Side-chain preferences of a minibinder against a DUF1896 domain-containing protein

Target, a DUF1896 domain-containing protein: MQNRLMEKLWTYIVHNNPELMLRLQEQQGVTQYLEEKVSGIMPQVMQLLEEGKPLYIIEETALEELTAGLKPSRYLYLLSVLEEEFPQDYKRLKENGTLTYEIVNLIEACKDIFSDFDFNTDNEDNRHLRYAIIGEVHNYFN

Starting minibinder, 87 residues: MSAEERRRERRRRFDEIFAPYSPEELVDGALEAHGGDRLEAGFYLEAVLFQAGAEFVGEAESDEERAALAREFDRMIERALEEIRRR

Predicted complex (target, then binder):
Amino acid sequence: MQNRLMEKLWTYIVHNNPELMLRLQEQQGVTQYLEEKVSGIMPQVMQLLEEGKPLYIIEETALEELTAGLKPSRYLYLLSVLEEEFPQDYKRLKENGTLTYEIVNLIEACKDIFSDFDFNTDNEDNRHLRYAIIGEVHNYFN
Amino acid sequence: MSAEERRRERRRRFDEIFAPYSPEELVDGALEAHGGDRLEAGFYLEAVLFQAGAEFVGEAESDEERAALAREFDRMIERALEEIRRR
Repeated sequence: MQNRLMEKLWTYIVHNNPELMLRLQEQQGVTQYLEEKVSGIMPQVMQLLEEGKPLYIIEETALEELTAGLKPSRYLYLLSVLEEEFPQDYKRLKENGTLTYEIVNLIEACKDIFSDFDFNTDNEDNRHLRYAIIGEVHNYFN
Repeated sequence: MSAEERRRERRRRFDEIFAPYSPEELVDGALEAHGGDRLEAGFYLEAVLFQAGAEFVGEAESDEERAALAREFDRMIERALEEIRRR
């Protein structure tokens, strides 16, 4: 269970938080970070096991808890912008199988915008941030 | 340099880096670099291959090339992680 959660958390970080991924790799602290985070929730995991919950429910619950501190996600934000404002591009990227790769490239393209607005829970619905991101996404596709 | 010439150069670069290596060889190399630690090798390979995929997909100039590259990187990642779990 613990190694499996570490693997799932790492996949989430690779796809959803490339800045953290790169920082952990530069510090050579990937395994230590994952072990510390997963160990911290193992009492909750053990409680759910004792309650007889199905393993997939326990894993989903655990992963949600592990990723709560990594939100808001630049990845999920850009995903919503693509779905809502660029539906034809969104459909094309899904059909091509390139969606995840291109969102990571979009995070890089938008990095200064996210930084200038200090992207966080309190400003996720800031309309000026959204318009700036929409503009950059438009440039990315043209 | 023409778009076709850039595409051929990207393909040549991809082949130089990845074509010599089976999934088993990629895993062997990662394990050697990480002292035999399976978890560390797997974390390394997933991150490195995904980031390489983003770079190649981002440099590609047609949807056909992007889709082909994404499929190749997705396959390499899947096979490498399956190989690590097998060991």

The site is almost entirely helical. Binder helix 3 lies across a largely hydrophobic target surface that includes Trp10, Val14, Met21, Val30 and Val104, while helix 4 faces target Arg92, Asn96 and Thr98. Both helices reach target Tyr101. All structures and binding outcomes here are predicted, and none is measured. Substitutions are in the binder, and each mutant is made from and compared with the running best, initially the starting design.

1. Glu9 to Ala leaves predicted affinity essentially unchanged. Neither side chain at this helix 1 position keeps a steady contact with the target, which probably explains the indifference. The starting design remains the running best.

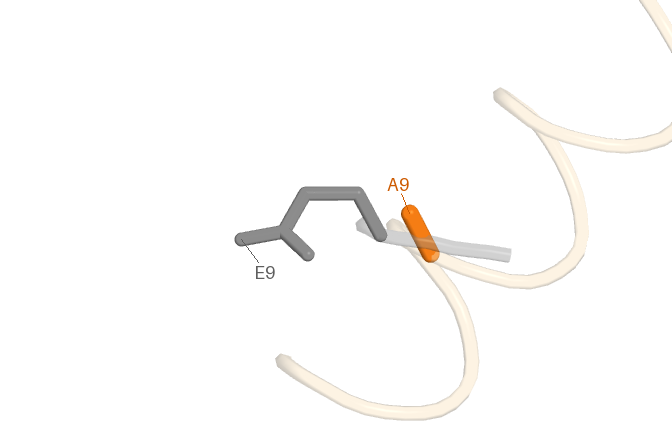
Glu9 to Ala, with no target residue near enough to draw; in the close-ups, old side chains are gray, new ones orange and target residues blue. These views use one predicted model apiece and draw its polar contacts as dashes; only those that persist from model to model count as bonds in the text.

2. Phe43 to Glu with Arg66 to Gln brings a large predicted loss. Phe43 on helix 3 rests against target Met6, Glu7, Trp10, Val30, Thr31 and Leu34, while Arg66 on helix 4 lies near the like-charged target Arg92. The mutant cannot be placed reliably. A carboxylate in that mostly nonpolar patch is the likelier cause, although neither substitution is tested alone.

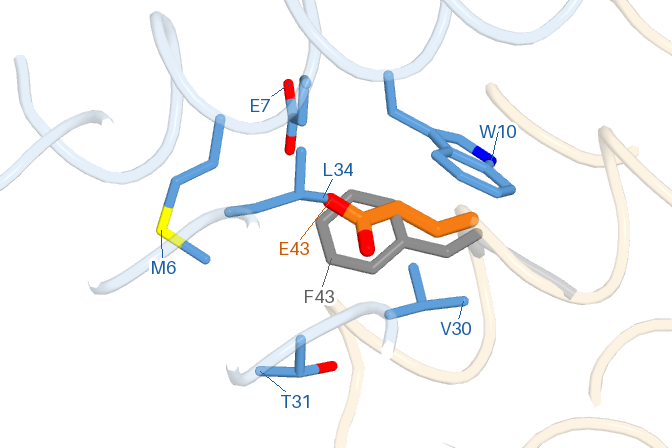
Phe43 to Glu, overlaid on the earlier pose, with target Met6, Glu7, Trp10, Val30, Thr31 and Leu34.

3. Glu46 to Trp is predicted to impair binding severely. On helix 3, the glutamate touches target Trp10 and hydrogen-bonds to Thr11. The indole may be too bulky here, but no dependable complex emerges to show this.

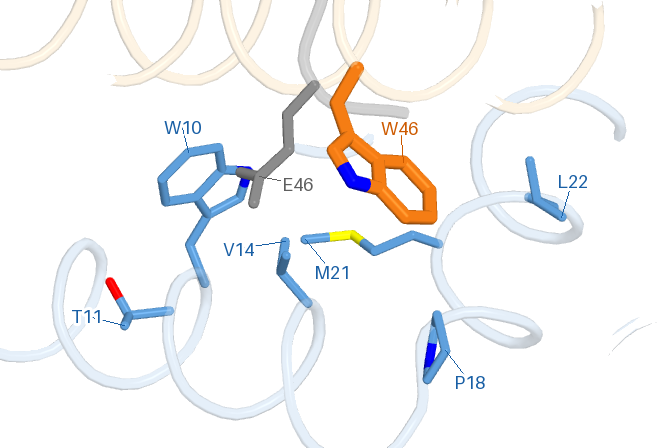
Glu46 to Trp, with target Trp10, Thr11, Val14 and Met21.

4. With Asp74 to Glu, predicted affinity is far lower. Asp74 on helix 4 hydrogen-bonds to target Tyr101, and the mutant's placement is uncertain. Since the charge is conserved, the extra methylene may simply put the carboxylate out of position.

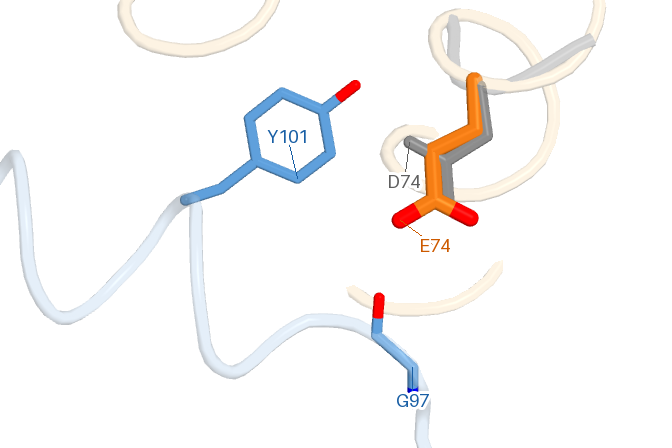
Asp74 to Glu, overlaid on the earlier pose, with target Gly97 and Tyr101.

5. Ala70 to Leu ranks far lower. The alanine methyl on helix 4 sits against target Thr98 and Tyr101. No convincing arrangement is found with leucine, suggesting little spare room there.

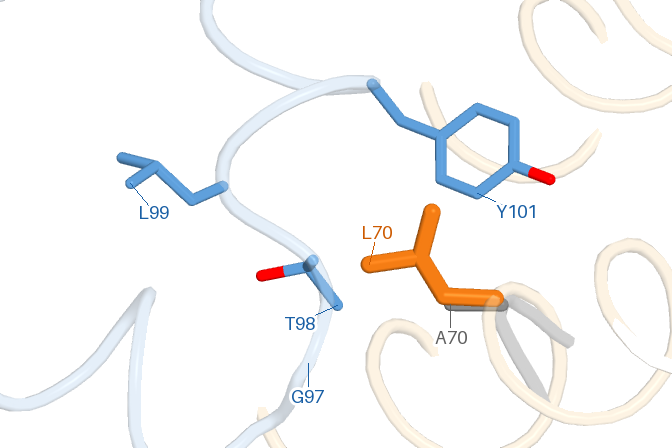
Ala70 to Leu, overlaid on the earlier pose, with target Gly97, Thr98, Leu99 and Tyr101.

6. Glu46 to Phe gives a large predicted loss. Phenylalanine cannot replace the hydrogen bond to target Thr11, and the binding geometry is unresolved. Together with the tryptophan result, this suggests that a large hydrophobic ring is ill suited to the position.

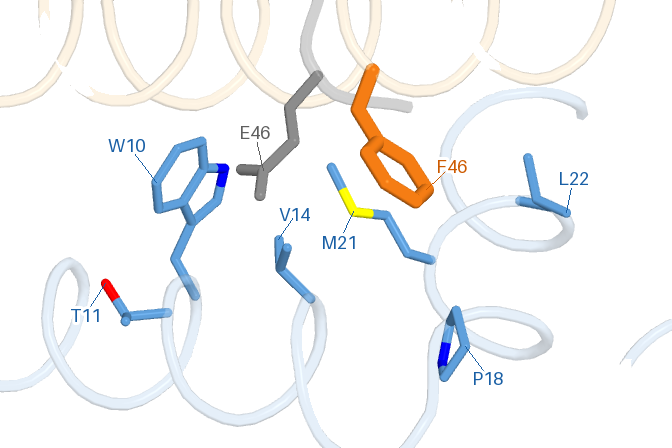
Glu46 to Phe, with target Trp10, Thr11, Val14 and Met21.

7. Phe50 to Trp with Val57 to Ala is predicted to impair binding greatly. On helix 3, Phe50 nestles among target Val14, His15, Thr100, Tyr101 and Val104, and Val57 meets Tyr101 and Glu102. The mutant finds no secure position. Crowding at 50, lost contact at 57, or both could be responsible.

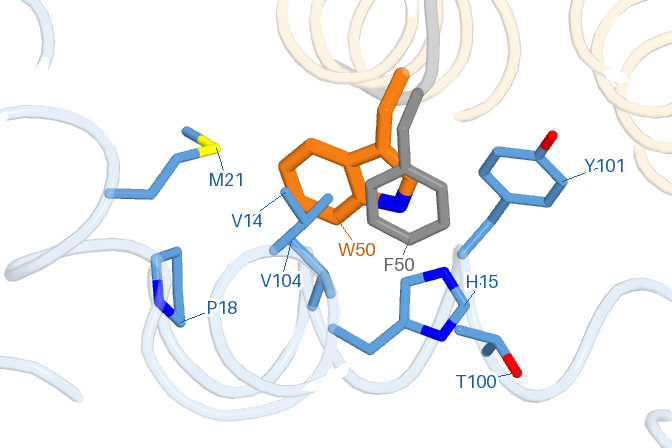
Phe50 to Trp, overlaid on the earlier pose, with target Val14, His15, Thr100, Tyr101 and Val104.

8. For Ala70 to Tyr, predicted affinity is much lower. As with leucine, no reliable complex forms. Two larger side chains of different chemistry thus point to a size limit beside target Thr98 and Tyr101.

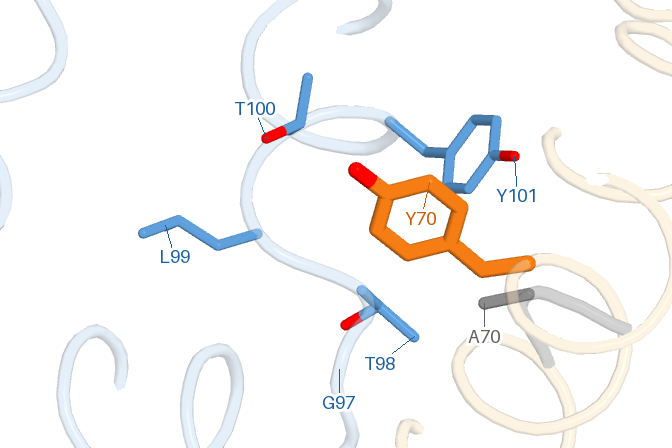
Ala70 to Tyr, overlaid on the earlier pose, with target Gly97, Thr98, Thr100 and Tyr101.

9. Glu46 to His with Gln51 to Lys is predicted to improve binding. Position 46 trades target Trp10 and Thr11 for Val14 and Met21, and position 51, also on helix 3, moves from Met21 to Leu22. The start of the helix resettles. Binder Asp37 gains a hydrogen bond to target Thr31, the Leu39 backbone one to Trp10, and Glu40 one to the Gly29 backbone. Meanwhile Leu39 leaves target Asn3, and Phe43 leaves Met6 and Glu7. A compact, polar imidazole may fit where larger rings do not, but the credit cannot be divided between the substitutions. This mutant becomes the running best.

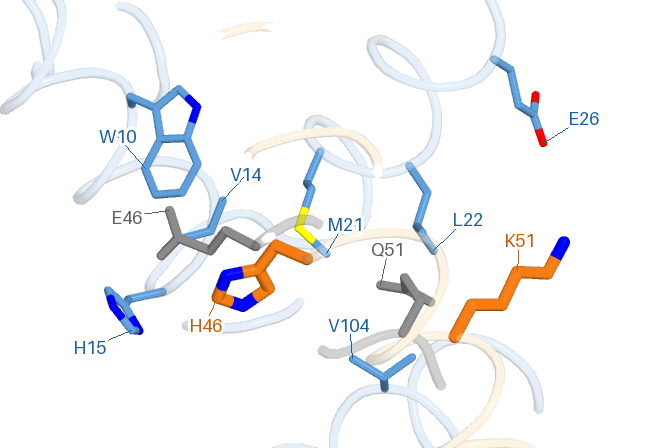
Glu46 to His and Gln51 to Lys, with target Trp10, Val14, Met21, Leu22 and Glu26.

10. Ala47 to Leu ranks lower. This helix 3 position keeps target Met21 and Gln25 and now reaches Trp10 too. Binder Leu39, Glu40 and Phe43 pick up contacts with target Glu7, Thr31 and Leu34, respectively, but the hydrogen bonds just gained disappear. The added bulk plausibly shifts the helix without enough compensation.

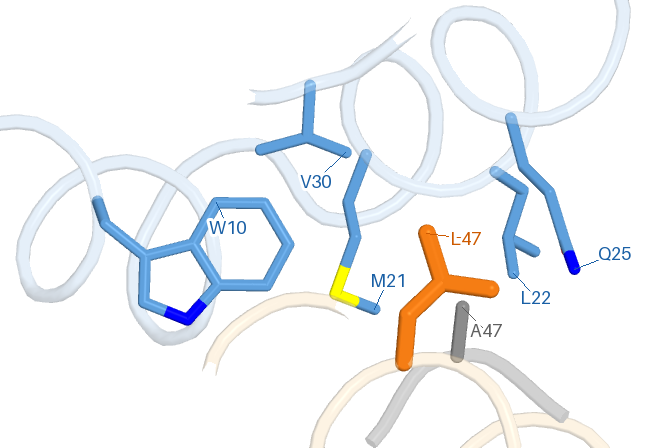
Ala47 to Leu, with target Trp10, Met21, Leu22, Gln25 and Val30.

11. Glu40 to Pro with Gly53 to Leu produces a large predicted loss. Glu40, early in helix 3, hydrogen-bonds to the target backbone from Gly29 to Thr31, whereas Gly53 only grazes target Tyr101. The mutant has no well-defined placement. Proline lacks the carboxylate for those bonds, and leucine may crowd Tyr101; either could suffice.

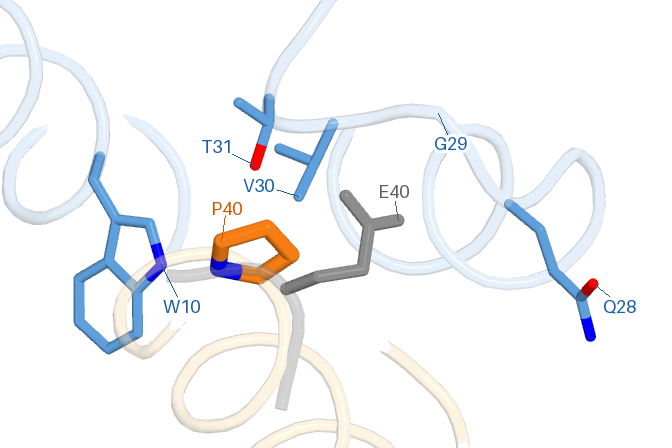
Glu40 to Pro, overlaid on the earlier pose, with target Gln28, Gly29, Val30 and Thr31.

12. Asp74 to Phe ranks far lower. The ring cannot reproduce the hydrogen bond to target Tyr101, and the complex is poorly determined. With glutamate also disfavored, the position appears to need a short polar side chain.

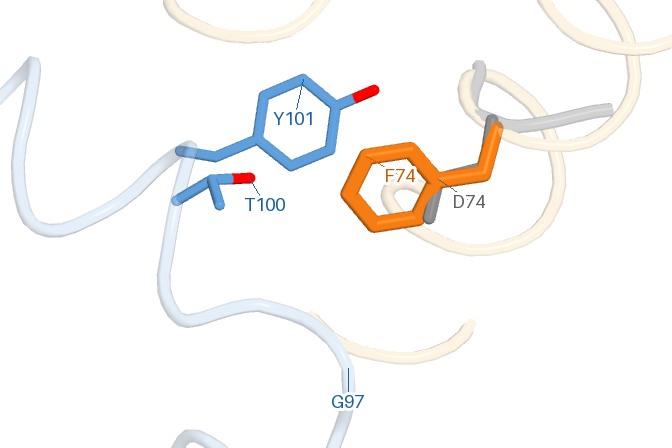
Asp74 to Phe, overlaid on the earlier pose, with target Gly97, Thr100 and Tyr101.

13. After Leu39 to Tyr with Gly53 to His, predicted affinity falls sharply. Leu39 on helix 3 leans on target Trp10 and hydrogen-bonds to it through the backbone, and Gly53 skims Tyr101. No trustworthy arrangement results. Both mutants that enlarge Gly53 fare badly, hinting at tight clearance, but each carries a second substitution.

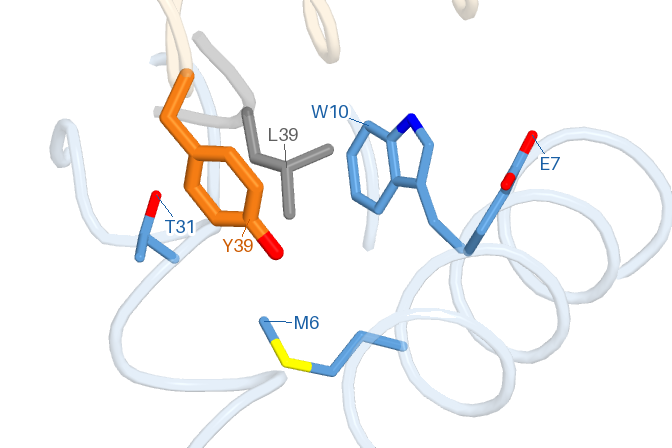
Leu39 to Tyr, with target Met6, Glu7, Trp10 and Thr31.

14. Phe43 to Leu with Ala54 to Glu is predicted to impair binding heavily. In the running best, Phe43 spans target Trp10, Ile13, Val14, Met21, Leu24, Gln25 and Val30, and the backbone of Ala54 on helix 3 hydrogen-bonds to target Asn105. The mutant's position is again uncertain. Leucine may underfill the aromatic site, or glutamate may bring charge into nonpolar surroundings.

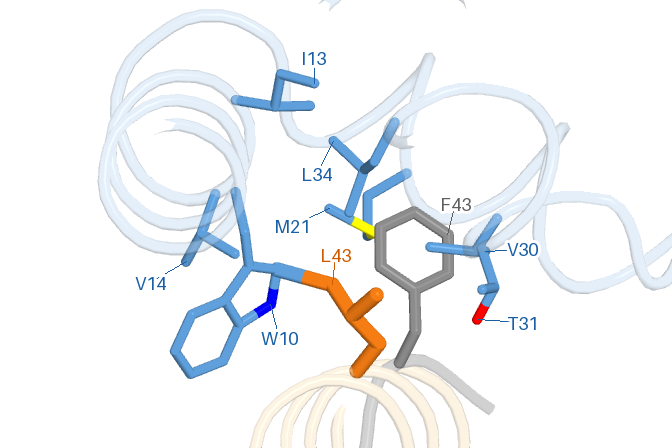
Phe43 to Leu, with target Trp10, Ile13, Val14, Met21, Val30 and Leu34.

15. Ala54 to Val yields a predicted gain. Valine keeps the backbone hydrogen bond to target Asn105 and adds contacts with Leu22, Tyr101 and Val104, apparently filling a hydrophobic space that alanine leaves open. Binder Leu39 now meets target Asn3 and Glu7, and Glu40 rests on Thr31. The hydrogen bonds gained in mutant 9 are lost, so they seem dispensable, and their loss may not fully explain mutant 10. This mutant becomes the running best.

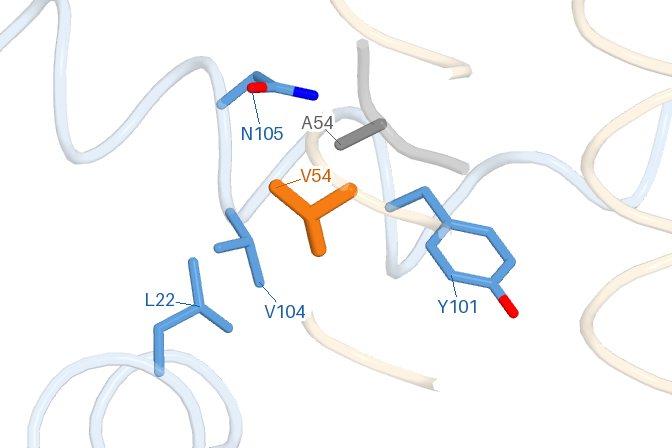
Ala54 to Val, with target Leu22, Tyr101, Val104 and Asn105.

16. Phe50 to Gln with Asp63 to Pro ranks far lower. Phe50 is enclosed by target Pro18, Met21, Leu22, Thr100, Tyr101 and Val104, whereas glutamine reaches only Val14. On helix 4, proline gives up the salt bridge from Asp63 to target Arg92 and scarcely reaches that residue. Binder His46 also loses target Met21, and Glu40 draws away from Thr31 and Glu35. The vacated pocket and broken ion pair could both contribute.

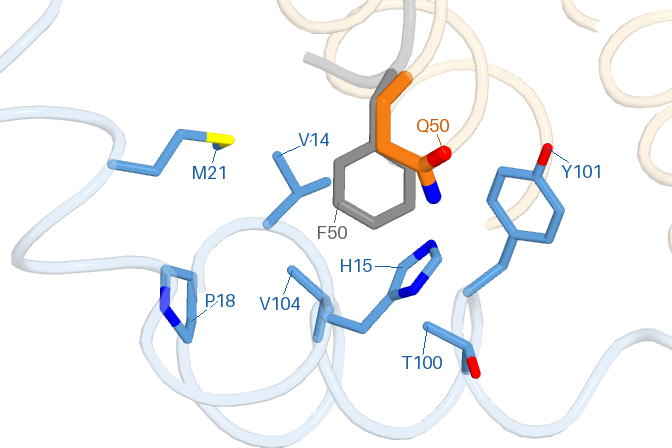
Phe50 to Gln, with target Val14, Pro18, Met21, Thr100, Tyr101 and Val104.

The overall best is mutant 15, which carries Glu46 to His, Gln51 to Lys and Ala54 to Val. It ranks far higher than the starting design, and its interface is predicted with confidence.

Final sequence: MSAEERRRERRRRFDEIFAPYSPEELVDGALEAHGGDRLEAGFYLHAVLFKAGVEFVGEAESDEERAALAREFDRMIERALEEIRRR

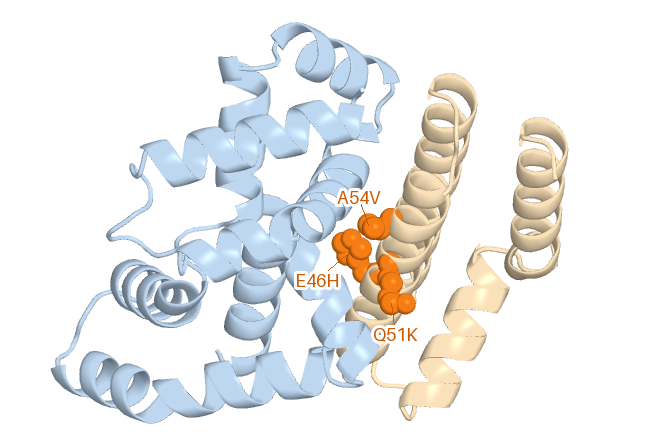
The final complex, with the target pale blue, the binder pale orange and the side chains that differ from the start as orange spheres.

The predictions favor a binder with hydrophobic anchors on helix 3. Phe43 lies by target Met6, Trp10, Val30 and Leu34, and Phe50 among Met21, Leu22, Tyr101 and Val104. Both appear worth keeping, although they are only ever replaced alongside another residue. The clearest single gain is a modest, branched hydrophobe at 54, next to Phe50. Histidine at 46, which finally hydrogen-bonds to target Trp10, is favored together with lysine at 51, which lies along Leu22, Gln25 and Glu26.

On helix 4, the predictions favor alanine at 70 and aspartate at 74, both against target Tyr101. The final model also has salt bridges from binder Asp63 to target Arg92 and from binder Arg66 to target Glu102, though neither is tested alone. They disfavor large hydrophobic rings at 46, added bulk at 47, 70 and possibly 53, and a longer or nonpolar side chain at 74.